Substitutions in a minibinder against a Streptomyces tetracyclin repressor-like protein

The target was a tetracyclin repressor-like C-terminal domain-containing protein from Streptomyces.

Target sequence, possibly a single domain: MLGLVESTIAEALERAKASGELTADKDPVELARLFTTFIQGLRVMGAAQAGRKFLESAITAVMRTLD

Starting minibinder: SKEEEEIIKELIEKIKKIVEKVLKEEKPDEKKSAREFAEKLEKAVKKIKEGGGGDDIAEIIEILFEVFEKYVEEKGPKYPAKLDVLATIAPALL

A model of the two together, with the target as the first chain:
Amino acid sequence: MLGLVESTIAEALERAKASGELTADKDPVELARLFTTFIQGLRVMGAAQAGRKFLESAITAVMRTLD
Amino acid sequence: SKEEEEIIKELIEKIKKIVEKVLKEEKPDEKKSAREFAEKLEKAVKKIKEGGGGDDIAEIIEILFEVFEKYVEEKGPKYPAKLDVLATIAPALL
Repeated sequence: MLGLVESTIAEALERAKASGELTADKDPVELARLFTTFIQGLRVMGAAQAGRKFLESAITAVMRTLD
Repeated sequence: SKEEEEIIKELIEKIKKIVEKVLKEEKPDEKKSAREFAEKLEKAVKKIKEGGGGDDIAEIIEILFEVFEKYVEEKGPKYPAKLDVLATIAPALL
């Protein structure tokens, strides 16, 4: 399951790199692993009721790694 | 439960708007990603309705798409990688 998530994200990021959406310095596999790990953190922090501001800040930061 | 369903319905509506924006570009890869995402979201809504619980998961998904929606408003819909990542993350949370 997590391996499928990782490979799916990596493949999407490879396409984005080929199209120019991602800059050449981005590593699709590295980012896919970051996002796969982050998903588990979201589940943990959501269950811990970390709150909307916490979750929004974290999601915003991780999405900026694609800029 | 009923509040959970309302949150998910609002999330679906926001996602439909994003999907419609992507589909206006008429690019095959963007259309495929948007359609796959809509299907995954429909399954997610069904699973939450069947399982009960998951208010925290529904909130996380809502926030995820609010962040993405703001990004699309600022940068336009030419970022299909971010849509593909969201289309993968949201169902994986369920």

All structures and effects on binding described here were computed, not measured.

The first design combined K82W and A92F in the binder's fourth helix and was predicted to be deleterious. K82 had lain against the target's M63 and L66 and formed a salt bridge with its D67, while A92 had touched the target's V5 and I39. With both aromatic rings present, the binder could not be placed reliably. Added bulk or the missing charge could have been responsible, and the starting sequence remained the working design.

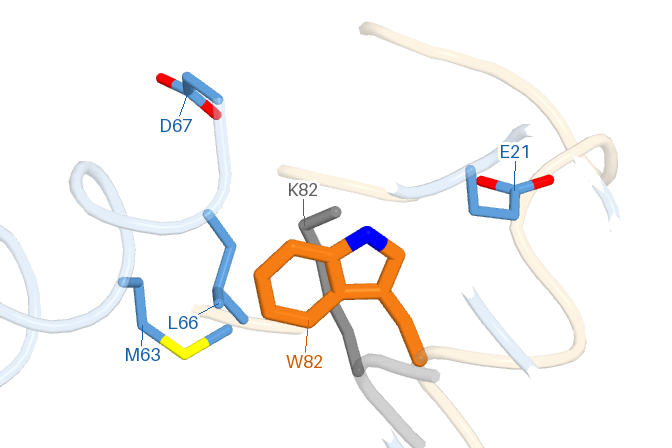
K82W beside target residues E21, M63, L66 and D67, with the old side chain in gray, the new one in orange and the target's residues in blue. These views use one predicted model apiece and draw its polar contacts as dashes; the text follows the consensus of the predictions, so the two can differ.

F65I, in the binder's third helix, came out far ahead in the prediction and became the working design. Neither side chain made a consistent contact with the target, so the contacts do not explain the gain. The smaller isoleucine may have suited the binder's own packing better.

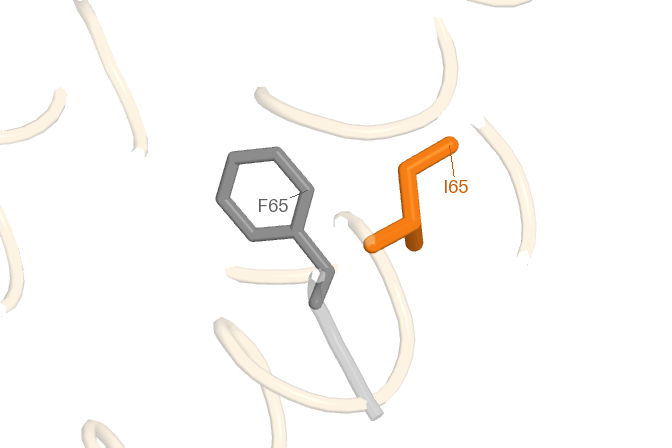
F65I, with no target residue near enough to show.

A92M ranked lower and was dropped. Methionine kept this position's backbone hydrogen bond to the target's R43 and added packing against its V5 and I39. Elsewhere, however, binder Y79 lost target E21, and binder T88 lost target V5. The longer side chain may have made its contacts at the expense of others.

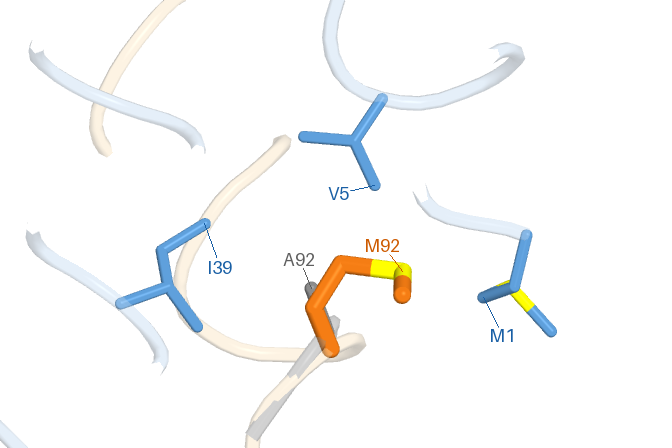
A92M with target residues M1, V5 and I39.

V85R, in the fourth helix, was computed to be strongly unfavorable. Valine had nestled among the target's F35, M63 and L66, and the arginine variant had no dependable binding pose. A long, charged side chain was probably a poor match for this hydrophobic patch, where it would have to shed water with little compensation.

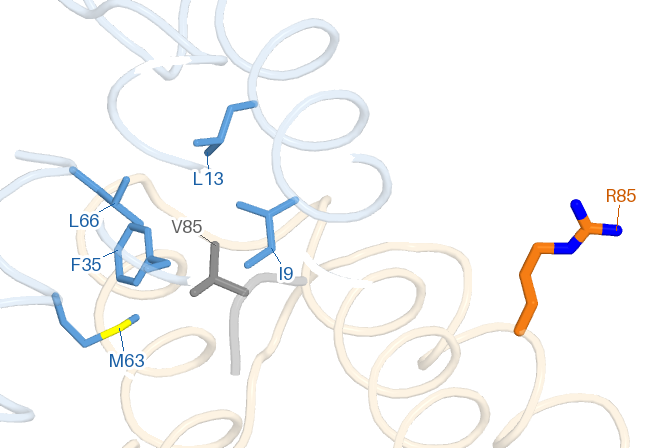
V85R laid onto the earlier design's pose, with target residues I9, L13, F35, M63 and L66.

The pair A58E and Y79K was predicted to be beneficial, and both joined the working design. Position 58, in the third helix, had no lasting target contact before or after. In a binder loop, Y79 had rested on the target's E21, which K79 only grazed, while binder I89 gained a contact with target F35. Lysine may have suited the acidic surroundings, but neither substitution was tested alone.

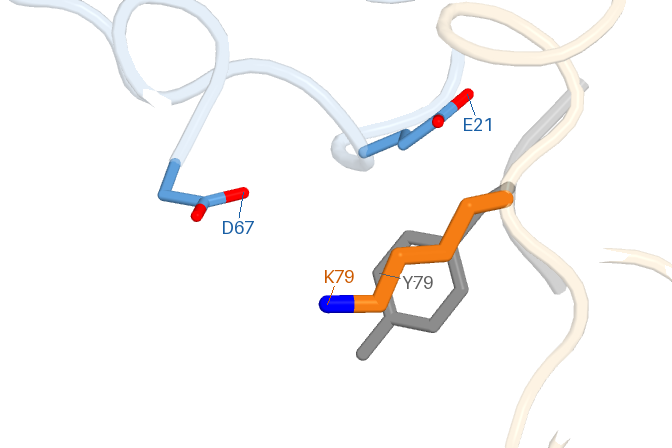
Y79K near target residues E21 and D67.

F37L with A81V ranked much higher, and both were carried forward. Position 37, in the second helix, did not engage the target with either residue. In the fourth helix, A81 had offered only a backbone hydrogen bond to the target's E21. Valine kept that bond and packed against the target's A12, L13, A16, E21 and L22, apparently filling a mostly hydrophobic hollow.

Binder K70 also gained a salt bridge to target E56, and binder K79 settled against target E21 and hydrogen bonded to the backbone of target L66. Binder E5 and I8 lost target M1, and binder D56 lost its hydrogen bond to target A47. The valine's packing is a plausible explanation for the gain, although F37L may have contributed.

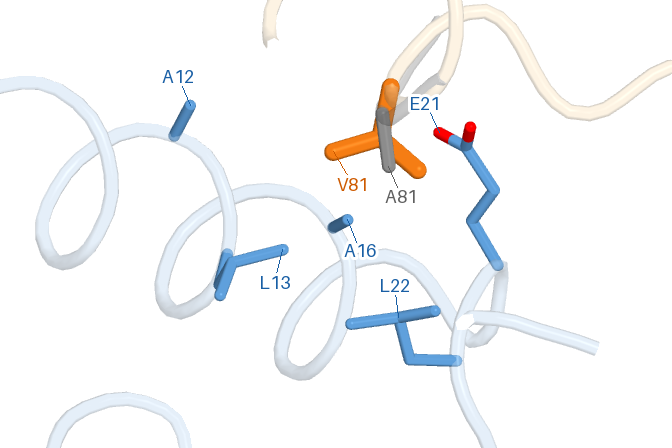
A81V among target residues A12, L13, A16, E21 and L22.

E69R and V72A, both in the third helix, came out far behind in the prediction and were discarded. Neither position held a steady target contact in either design. Even so, binder K70 lost its salt bridge to target E56 and binder V81 lost target L22, while binder Y71 gained target M63. This suggests an indirect effect on how the helices sat.

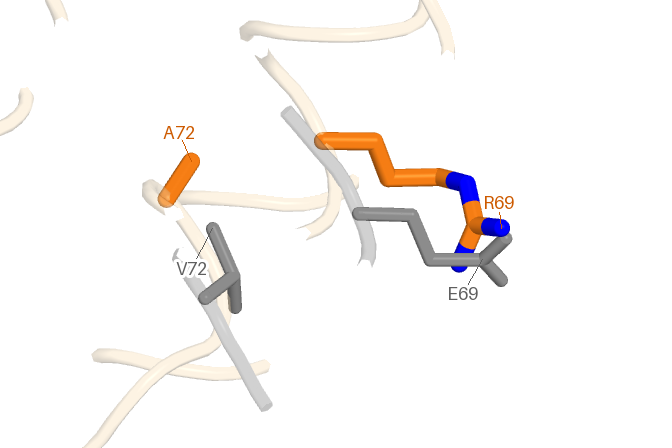
E69R and V72A, with no target residue within drawing range.

A34G plus E62V was predicted to be strongly deleterious. Binder E62 had formed a salt bridge with target R52, which valine merely brushed. Binder E59 also lost R52 and binder K79 lost target E21, despite new hydrophobic contacts elsewhere. Position 34 made no regular target contact, but a flexible glycine could have loosened the second helix. Either substitution might account for the result.

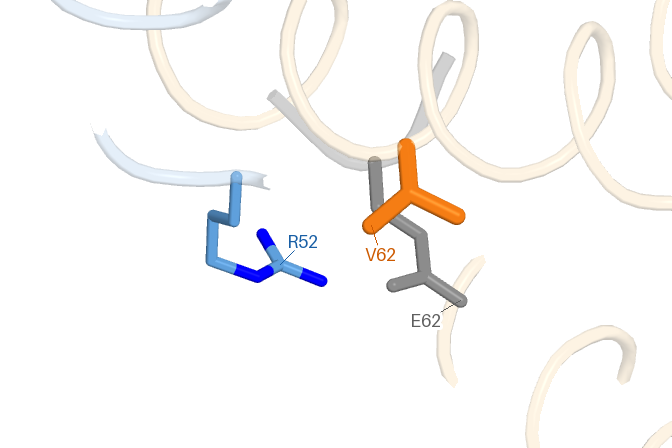
E62V next to target residue R52.

The design carrying I60R and V67A in the third helix ranked lower. I60 had packed against the target's L42, whereas arginine lay against its G46 and hydrogen bonded to that backbone. Position 67 only skimmed target I59 with either side chain. Binder D56 and I63 lost contacts while I89 and A92 gained some. Trading hydrophobic packing for a polar contact may have been costly, though V67A's share is unknown.

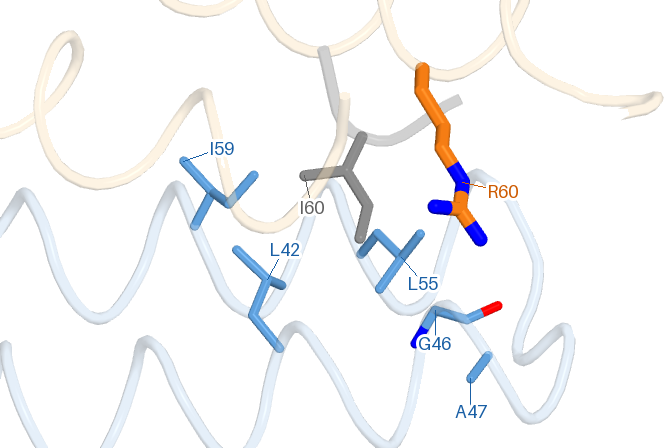
I60R with target residues L42, G46, A47, L55 and I59.

V72A alone was computed to be highly unfavorable, so it did not need E69R to do harm. Neither valine nor alanine engaged the target, yet binder K70 lost its salt bridge to target E56, and binder K79 lost its hold on target E21 and L66. Valine probably supported the internal packing that positioned the third helix and the following loop.

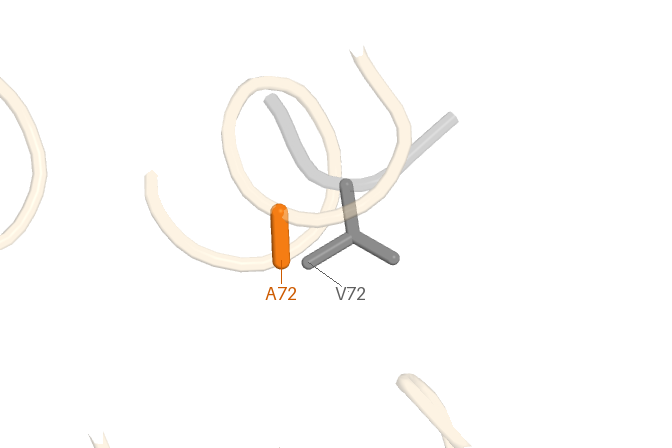
V72A, with no target residue close enough to appear.

E59Q together with A92D ranked far below the working design. Binder E59 had leaned on target R52 and binder A92 on target I39, and after the change the prediction found no trustworthy arrangement of the complex. Aspartate put a charge beside a hydrophobic surface, while glutamine removed one near an arginine. Both are plausible liabilities.

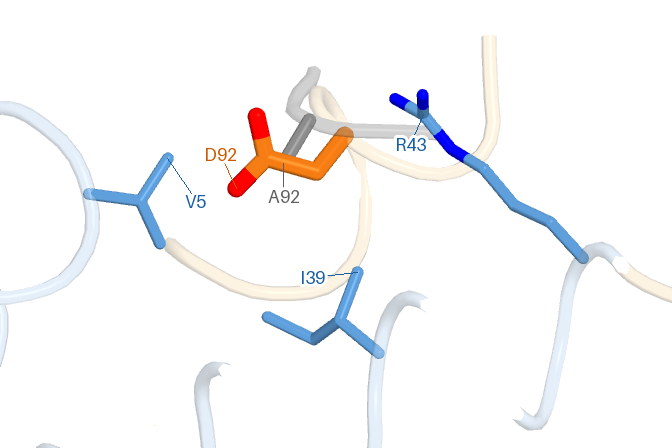
A92D with target residues V5, I39 and R43.

A92M, now made in the updated working design, came out far behind in the prediction. Methionine reached target V5 as well as I39, and binder Y71 and K78 picked up contacts. Meanwhile, binder D56, I60 and L64 lost the target's A47, L42 and I59, respectively. In both backgrounds, extra bulk at position 92 seemed to unsettle other parts of the interface.

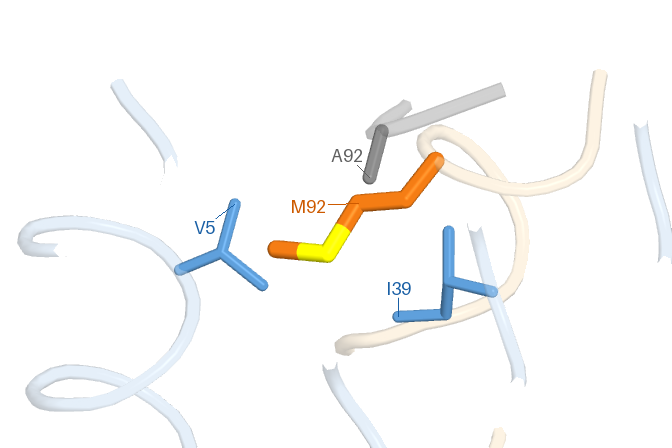
A92M beside target residues V5 and I39.

In the binder's first helix, L11F was predicted to be highly deleterious. Neither residue had a persistent target contact, leaving the result unexplained at the interface. The larger ring may have crowded the binder's fold.

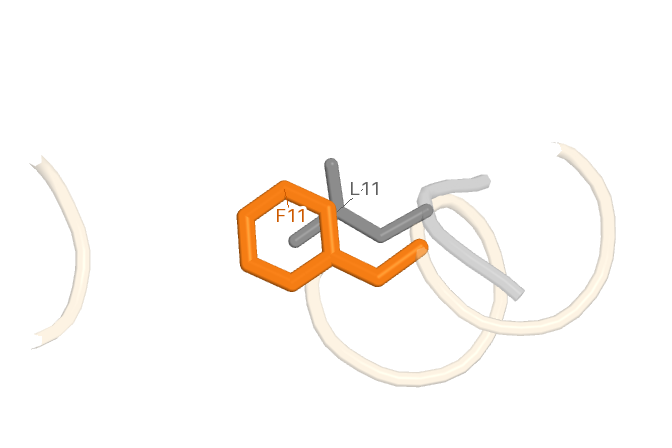
L11F, with no target residue nearby to draw.

D84Q, in the fourth helix, was predicted to be neutral and was not kept. Aspartate had only glanced off the target's A12, and glutamine made similarly faint contact with its A12 and R15. Such a marginal position apparently accepted either polar side chain.

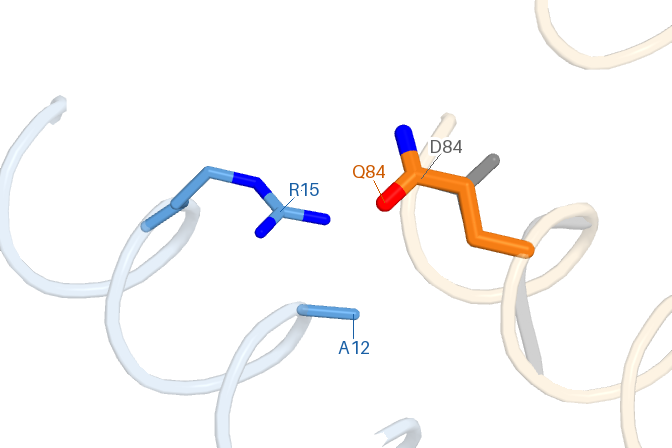
D84Q near target residues A12 and R15.

The charge reversal E66K ranked about level with the working design, which stayed unchanged. On the third helix, E66 had formed a salt bridge with target R52 while sitting near the like-charged target E56. Lysine packed against E56 and paired with it instead. With opposite charges side by side on the target, one favorable pairing probably just replaced another.

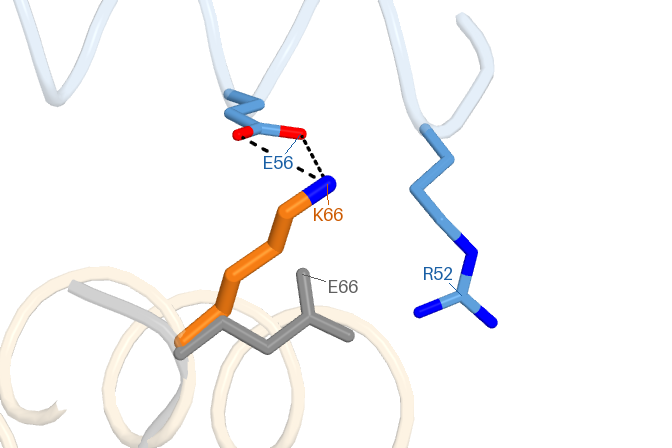
E66K with target residues R52 and E56.

T88V came out about even in the prediction and was not adopted. Both side chains packed from the fourth helix against the target's V5, T8 and I9. Threonine and valine are similar in shape, which suggests that fit mattered more here than the hydroxyl group.

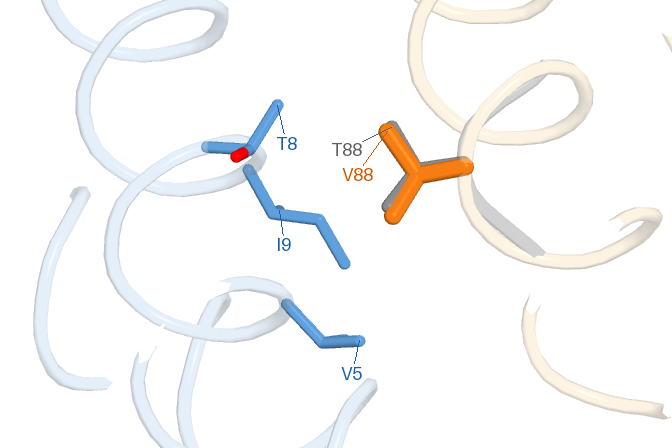
T88V against target residues V5, T8 and I9.

E73R, in the third helix, was computed to make little difference and was left out. Neither residue made a sustained target contact, consistent with an exposed position that tolerates either charge.

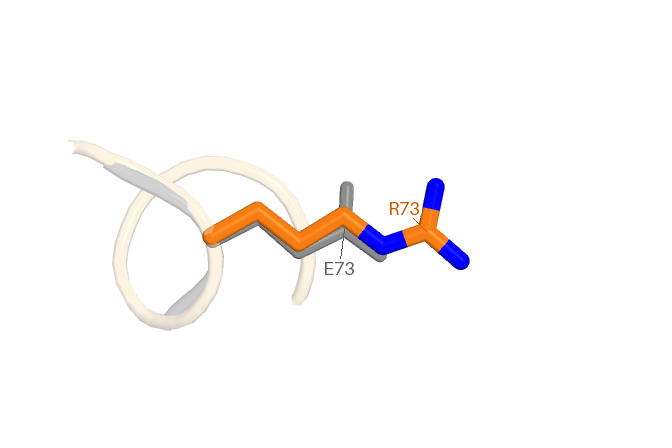
E73R, with no target residue close enough to include.

The best design overall carried F37L, A58E, F65I, Y79K and A81V. It ranked far higher than the starting binder, and its interface was predicted with confidence.

Final sequence: SKEEEEIIKELIEKIKKIVEKVLKEEKPDEKKSARELAEKLEKAVKKIKEGGGGDDIEEIIEILIEVFEKYVEEKGPKKPVKLDVLATIAPALL

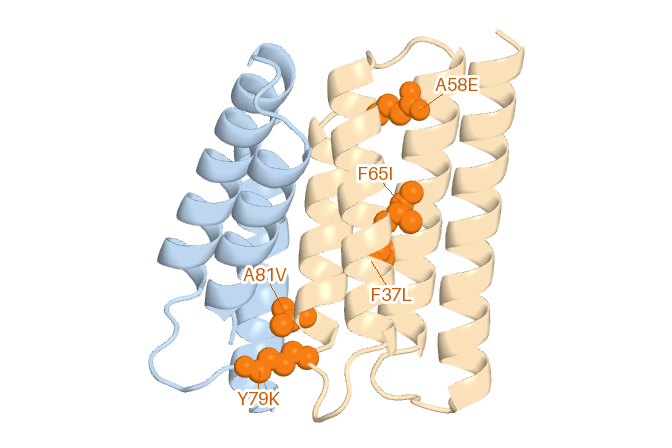
The final complex, with the target in pale blue, the binder in pale orange and side chains that differ from the start as orange spheres.

Against this target, the predictions favored a hydrophobic face built from the binder's third and fourth helices. On the fourth, that meant a compact valine at 81 for the hollow around target L13 and L22, and nonpolar V85 and L86 for the patch formed by target F35, M63 and L66. Threonine or valine suited position 88, followed by I89 and a small A92 against target I39, and L93 against target L42. On the third helix, aliphatic I60, I63 and L64 covered the target's L42, L55 and I59.

Around that face, the favored design placed complementary charges: binder E62 and E66 by target R52, binder K70 by target E56, and binder K82 by target D67, although position 66 also accepted lysine. The predictions argued against arginine at 85 and extra bulk at 92. Less directly, the paired substitutions cautioned against charge at 60 or 92 and against losing the acid at 62. Positions without target contacts mattered too, with isoleucine preferred to phenylalanine at 65, leucine to phenylalanine at 11, and valine to alanine at 72.